# Minibinder mutations against an AraC/XylS-type helix-turn-helix domain

The binder covered a helical surface, mixing hydrophobic patches with polar and charged side chains, on an HTH araC/xylS-type domain-containing protein from an Anaerolineales bacterium. All structures and binding effects here were computed rather than measured.

Target sequence: MNNQNQQTAALLPVLAHVQSNLGKNLSLDQMSEKAALSPYHFHRLFHDTIGETPKQYTQRLRPERAAFHLKIQDGSGG

Starting 70-residue minibinder: MEEAKREAKELKELVDNGKITTMMLSIRLIGIAVKFGLDVVKEFYKKNGKKMSKKYREAAEQVLEVLENQ

Here is the predicted structure of the unmutated complex.
Amino acid sequence: MNNQNQQTAALLPVLAHVQSNLGKNLSLDQMSEKAALSPYHFHRLFHDTIGETPKQYTQRLRPERAAFHLKIQDGSGG
Amino acid sequence: MEEAKREAKELKELVDNGKITTMMLSIRLIGIAVKFGLDVVKEFYKKNGKKMSKKYREAAEQVLEVLENQ
């Protein structure tokens, strides 16, 4: 049993949730519940694994994803 | 779709060269699914899964499991 793989796997539902809900309020409590971890362990694991805090991650992604959506909506690609 | 193919190709190159962690691979695949659809990630796995080392293949499988559970 590899504890790192299990902890890393716990972040995947959170990452999917965050990336799918960037326009909504995303609290540390909501994210840690998604990971099934305490807020403290989640915050530490997220930072150690991803290199950013959960807040830094969402703050960085929101403008990037908004710009991406504007680009594809203007192009009418879909 | 052209952007999806470009992102997938870049990601495959990073995996082939060992220049990406399994977590970053997972993040990139989730991003592709959100931006372009889950089928793009499934296609990436079908094309590249057996060519990747076990750690990368398992990470992609975990992403697919998570996304299908959403």

The binder's second helix supplied most of the starting interface, reaching from target T8 and I50 past Q19 to R65 and F68, while its fourth helix rested on target L12 and P13. Each candidate was made from the best design so far, called the reference, and compared with it.

## 1. Position 31

Binder G31, in the second helix, made a backbone hydrogen bond to target Q19. Mutating G to N at position 31 greatly weakened predicted binding, and the starting design remained the reference. The candidate had no reliable placement on the target. A side chain may have crowded this close approach in the starting design.

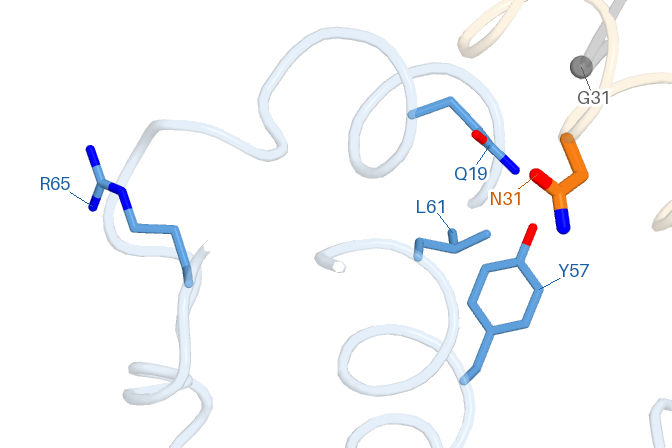
G to N at position 31, with the old residue in gray, the new in orange, and target Q19, Y57, L61 and R65 in blue. Dashes in these pictures mark polar contacts in a single prediction; the discussion ignores those that don't recur across predictions.

## 2. Positions 31 and 35

This candidate combined G to Y at position 31, beside target Q19, with K to W at position 35, where the lysine lay against target R65 and F68. Once the binder took on both, the predicted result was a large loss of binding. No convincing complex emerged, and either bulky ring could have been responsible.

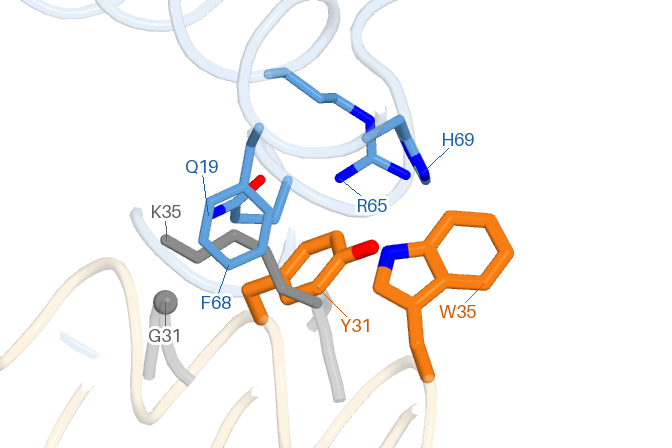
G to Y at position 31 and K to W at position 35, with target Q19, R65, F68 and H69.

## 3. Positions 62 and 66

In the binder's fourth helix, Q62 grazed target A9 and L12, and V66 rested on target L12 and P13. With Q to R at position 62 and V to M at position 66, we saw much looser predicted binding. The binding mode became uncertain. Position 66 was the likelier cause, given its closer contact, but neither mutation was isolated.

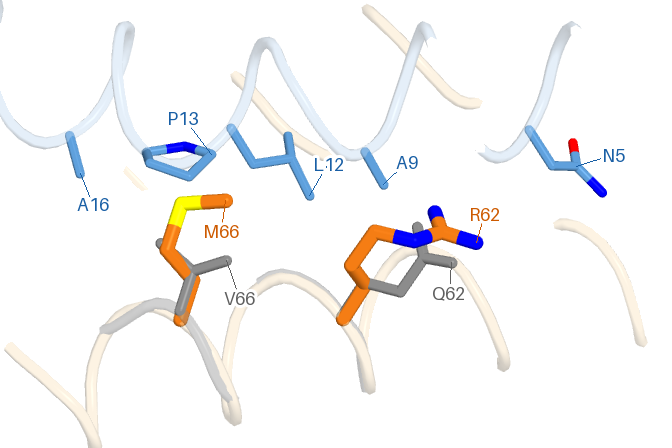
Q to R at position 62 and V to M at position 66, overlaid on the reference pose with target N5, A9, L12, P13 and A16.

## 4. Position 35

Binder K35 leaned on target R65 and F68. When K to G at position 35 was introduced, the modelled complex was far weaker and had no settled arrangement. Glycine presumably gave up that packing and may also have loosened the helix.

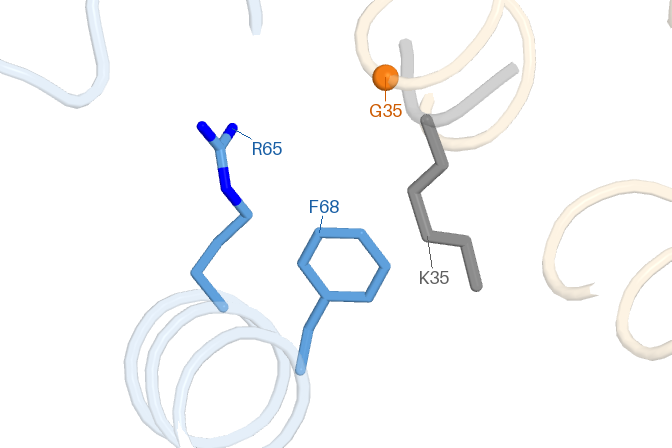
K to G at position 35, with target R65 and F68.

## 5. Position 66

V to I at position 66 slightly enlarged the side chain facing target L12 and P13. Following this mutation, the complex showed severely impaired predicted binding. No dependable structure explained why, though failure with such a similar residue suggested little spare room.

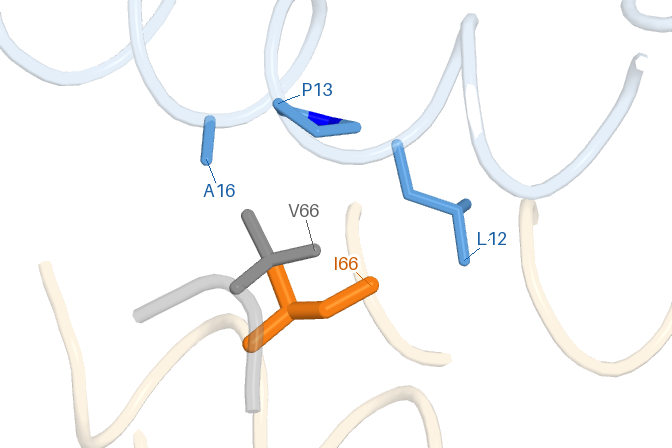
V to I at position 66, with target L12, P13 and A16.

## 6. Position 27

Binder I27, in the second helix, touched target L15 and I50 and made a backbone hydrogen bond to target Q19. Mutating I to D at position 27 strengthened predicted binding, and this candidate became the reference.

The aspartate kept the backbone bond and exchanged the aliphatic contacts for hydrogen bonds to target Q19 and Y57, also lying against Y57. These directional bonds probably positioned the helix better than hydrophobic contact had.

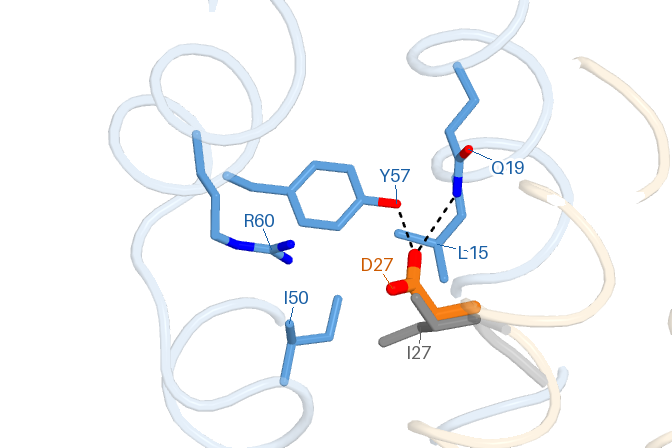
I to D at position 27, with target L15, Q19, I50, Y57 and R60.

## 7. Position 30

Binder I30, in the second helix, nestled against target L15, A16 and Q19. Once the binder took on I to S at position 30, the computed result was a steep loss of binding. The candidate could not be placed reliably. Serine was probably too small and polar for this largely hydrophobic patch.

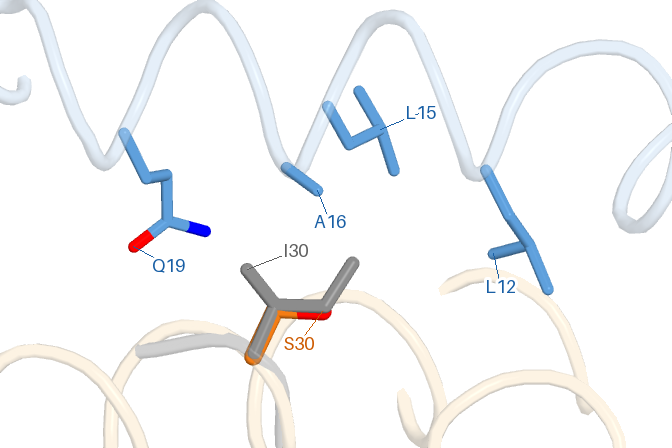
I to S at position 30, overlaid on the reference pose with target L12, L15, A16 and Q19.

## 8. Position 36

Binder F36, in the second helix, met target F68. With F to Y at position 36, we saw roughly steady predicted binding, and the reference kept phenylalanine. Tyrosine made the same contact, suggesting that its hydroxyl was tolerated but added little.

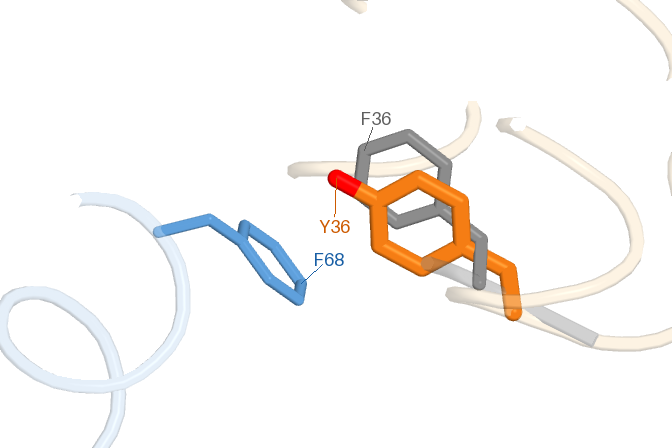
F to Y at position 36, with target F68.

## 9. Position 59

Binder A59, in the fourth helix, had no consistent target contact. When A to D at position 59 was introduced, predicted binding was essentially no different, and the mutation was not kept. The aspartate brushed target T8, and binder Q70 gained contact with target A16, apparently to little net effect.

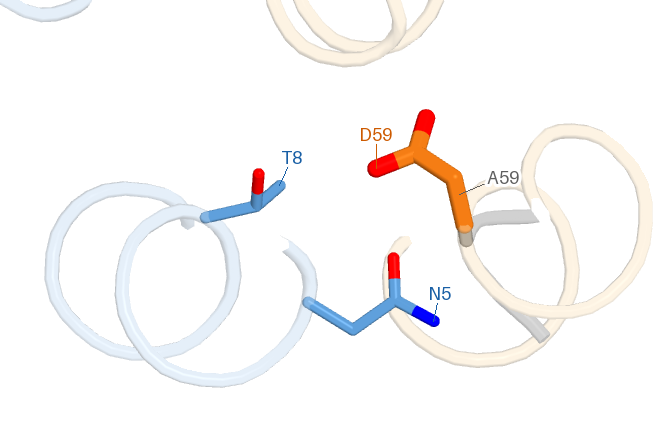
A to D at position 59, with target N5 and T8.

## 10. Position 66

V to G at position 66 removed the side chain covering target L12 and P13. Following this mutation, predicted binding was badly impaired, with no well-defined complex. Together with the isoleucine result, this suggested that the patch favored valine's particular size and shape.

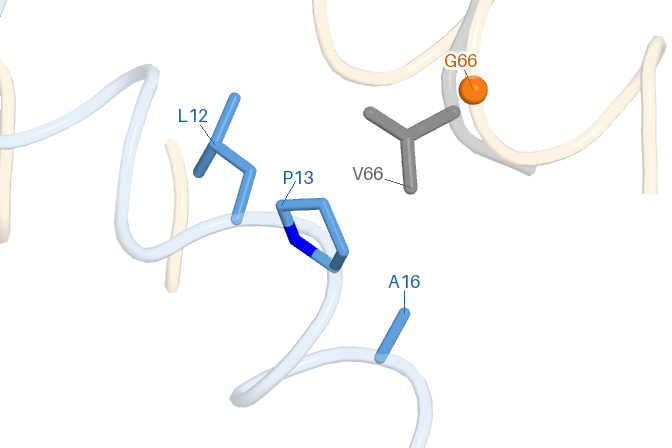
V to G at position 66, overlaid on the reference pose with target L12, P13 and A16.

## 11. Positions 27 and 35

Binder D27 bonded to target Q19 and Y57, while binder K35 lay on target R65 and F68. Mutating D to G at position 27 and K to I at position 35 sharply weakened predicted binding. The binder's placement was unresolved. Losing the aspartate's hydrogen bonds plausibly contributed, but this candidate could not separate the two effects.

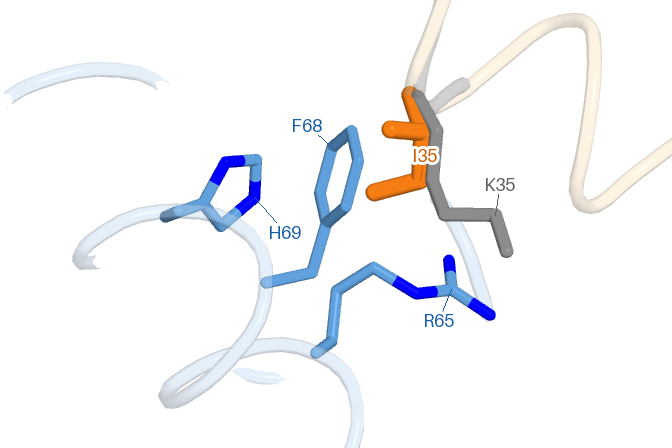
K to I at position 35, overlaid on the reference pose with target R65, F68 and H69.

## 12. Positions 6 and 31

Binder R6, in the first helix, sat near the like charge of target K71, and binder G31 made its backbone bond to target Q19. Once the binder took on R to Q at position 6 and G to N at position 31, the predicted result was improved binding. Both entered the reference.

The glutamine made no lasting target contact but may have relieved repulsion, while the asparagine hydrogen-bonded to target Q19 and E64. The same asparagine had fared very poorly in the first candidate, so its effect apparently depended on binder D27, Q6 or both. Neither new mutation could be credited alone.

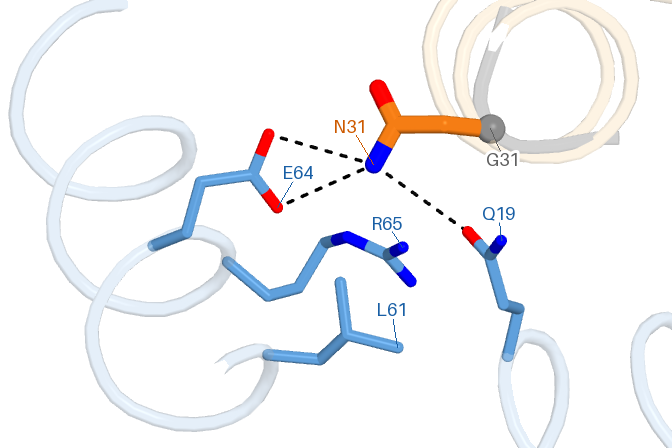
G to N at position 31, with target Q19, L61, E64 and R65.

## 13. Position 27

In the new reference, binder D27 formed a salt bridge with target R60 alongside its bonds to target Q19 and Y57. With D to L at position 27, we saw far looser predicted binding and no trustworthy pose. Leucine has a similar branched shape, which pointed to the carboxylate's chemistry as the important feature.

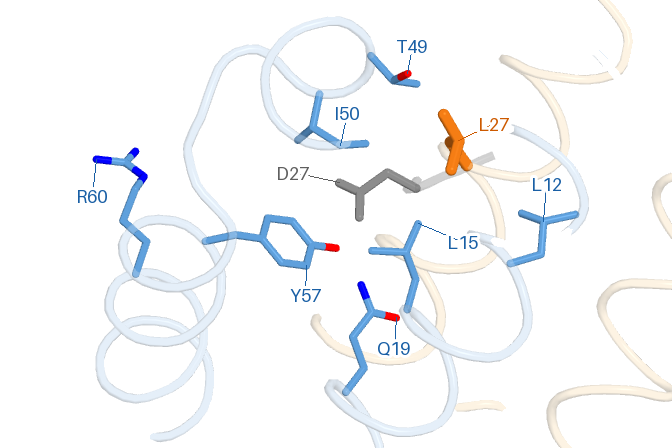
D to L at position 27, with target L12, L15, Q19, T49, I50, Y57 and R60.

## 14. Positions 22 and 27

Binder T22, in the second helix, had no regular target partner, whereas binder D27 engaged target Q19, Y57 and R60. When T to A at position 22 and D to H at position 27 were introduced, the modelled complex was much weaker.

Histidine still hydrogen-bonded to target Q19 and Y57 but lacked the salt bridge and backbone bond, hinting that polarity alone was insufficient. The alanine gained no target contact, though it could have affected the binder's fold.

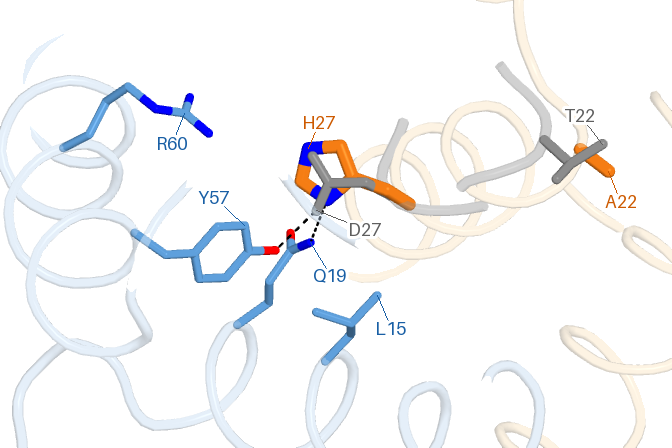
T to A at position 22 and D to H at position 27, with target L15, Q19, Y57 and R60.

## 15. Position 35

Binder K35 by now paired with target E64 besides touching target R65 and F68. Following K to I at position 35, the complex showed impaired predicted binding. Isoleucine preserved both packing contacts but lost the salt bridge, suggesting that lysine's charge mattered as well as its hydrocarbon stem.

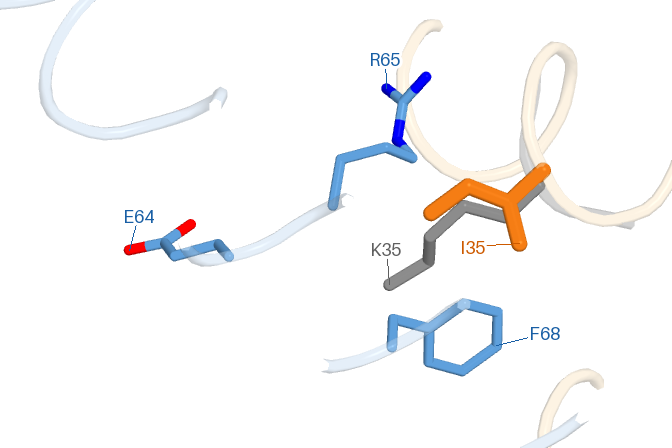
K to I at position 35, with target E64, R65 and F68.

## 16. Position 27

D to M at position 27 replaced the binder's link to target Q19, Y57 and R60. The mutation weakened predicted binding, though less than leucine had. Methionine lay against target I50 and Y57 without the polar bonds, and its flexibility may have allowed this partial fit.

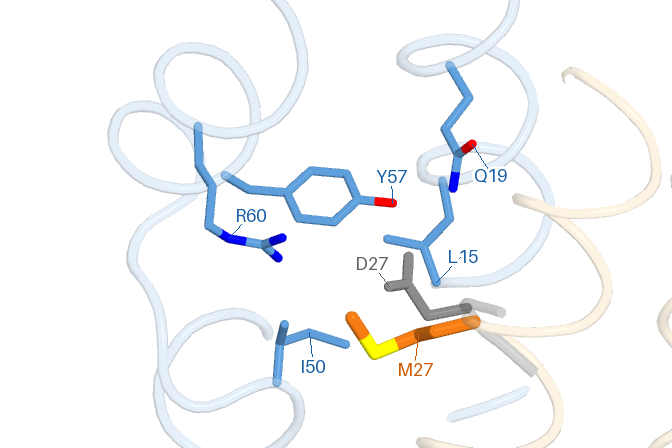
D to M at position 27, with target L15, Q19, I50, Y57 and R60.

## 17. Positions 35 and 58

Binder K35 contacted target E64, R65 and F68, while binder E58, in the fourth helix, had no stable target contact. Once the binder took on K to N at position 35 and E to R at position 58, the predicted result was a major loss of binding.

Asparagine hydrogen-bonded to target R65 and touched F68, and the arginine stayed off the interface. The missing salt bridge to target E64 was a plausible cause, although the charge reversal could also have contributed.

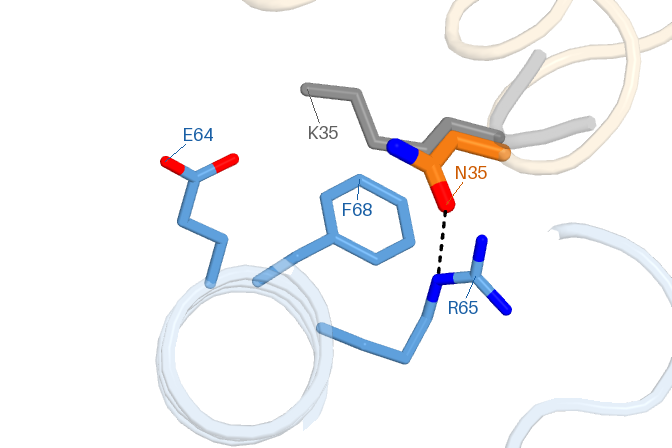
K to N at position 35, with target E64, R65 and F68.

## 18. Position 30

Binder I30 covered target L15, A16 and Q19. With I to N at position 30, we saw drastically looser predicted binding, and no clear binding mode remained. As with serine, a polar group seemed poorly suited to this patch.

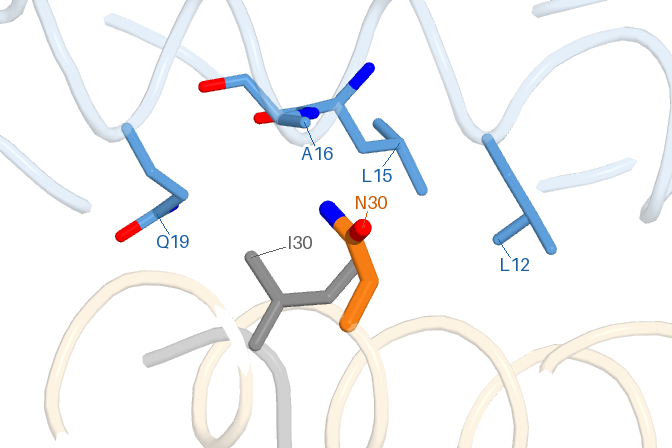
I to N at position 30, with target L12, L15, A16 and Q19.

## 19. Position 34

Binder V34, in the second helix, rested against target Q19. When V to A at position 34 was introduced, the modelled complex was tighter, and the candidate became the reference.

Alanine still touched target Q19, while binder D27 lost its hydrogen bonds to that residue, so the contacts did not explain the gain. Reduced crowding or alanine's stronger helix preference may have helped.

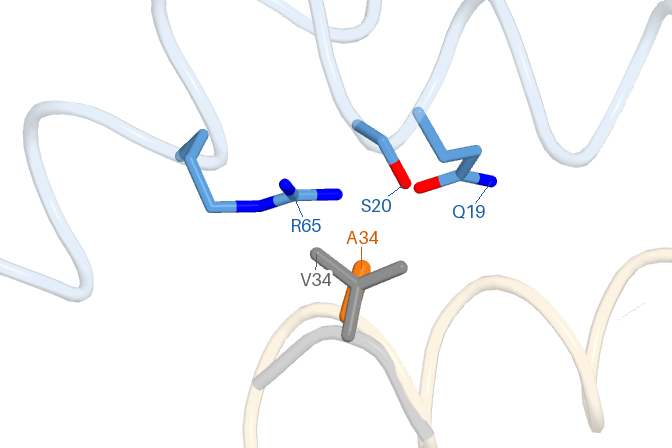
V to A at position 34, with target Q19, S20 and R65.

## The resulting design

Best sequence overall: MEEAKQEAKELKELVDNGKITTMMLSDRLINIAAKFGLDVVKEFYKKNGKKMSKKYREAAEQVLEVLENQ

This design carried R to Q at position 6, I to D at position 27, G to N at position 31 and V to A at position 34. Its predicted binding was far better than the starting design's, and its interface was modelled with confidence.

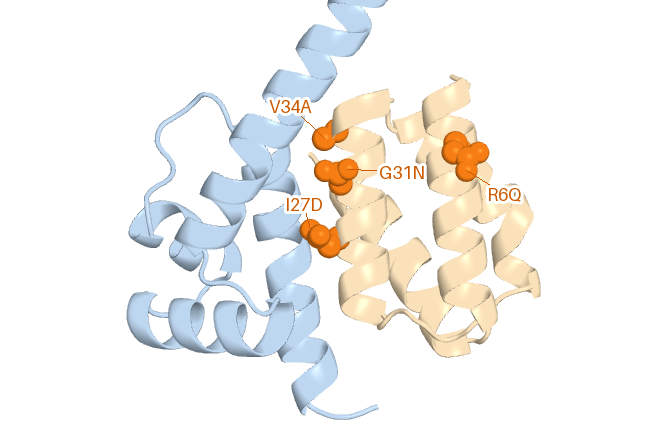
The final complex, with the target pale blue, the binder pale orange and side chains differing from the start as orange spheres.

## What the predictions favored

The predictions favored hydrophobic contacts around a polar center. Binder I30 covered target L15, A16 and Q19, and binder V66 fitted target L12 and P13. Either phenylalanine or tyrosine at position 36 suited target F68. Binder M23, on target T8, L12, T49 and I50, and binder Q70, on target A16, also belonged to the final interface but were never varied.

At the center, the preferred residues were aspartate at position 27, hydrogen-bonded to target Y57, and a small alanine at position 34, against target Q19. Asparagine at position 31 bonded to that same glutamine, but was favored only in designs carrying binder Q6 and D27. Position 35 did best with a long, positive lysine along target R65 and F68. The salt bridges to target R60 and E64 did not appear in the final interface, so the role of charge remained an inference.

The predictions argued against small polar residues at position 30, larger or smaller replacements for binder V66, hydrophobic residues at position 27 and uncharged substitutes for binder K35.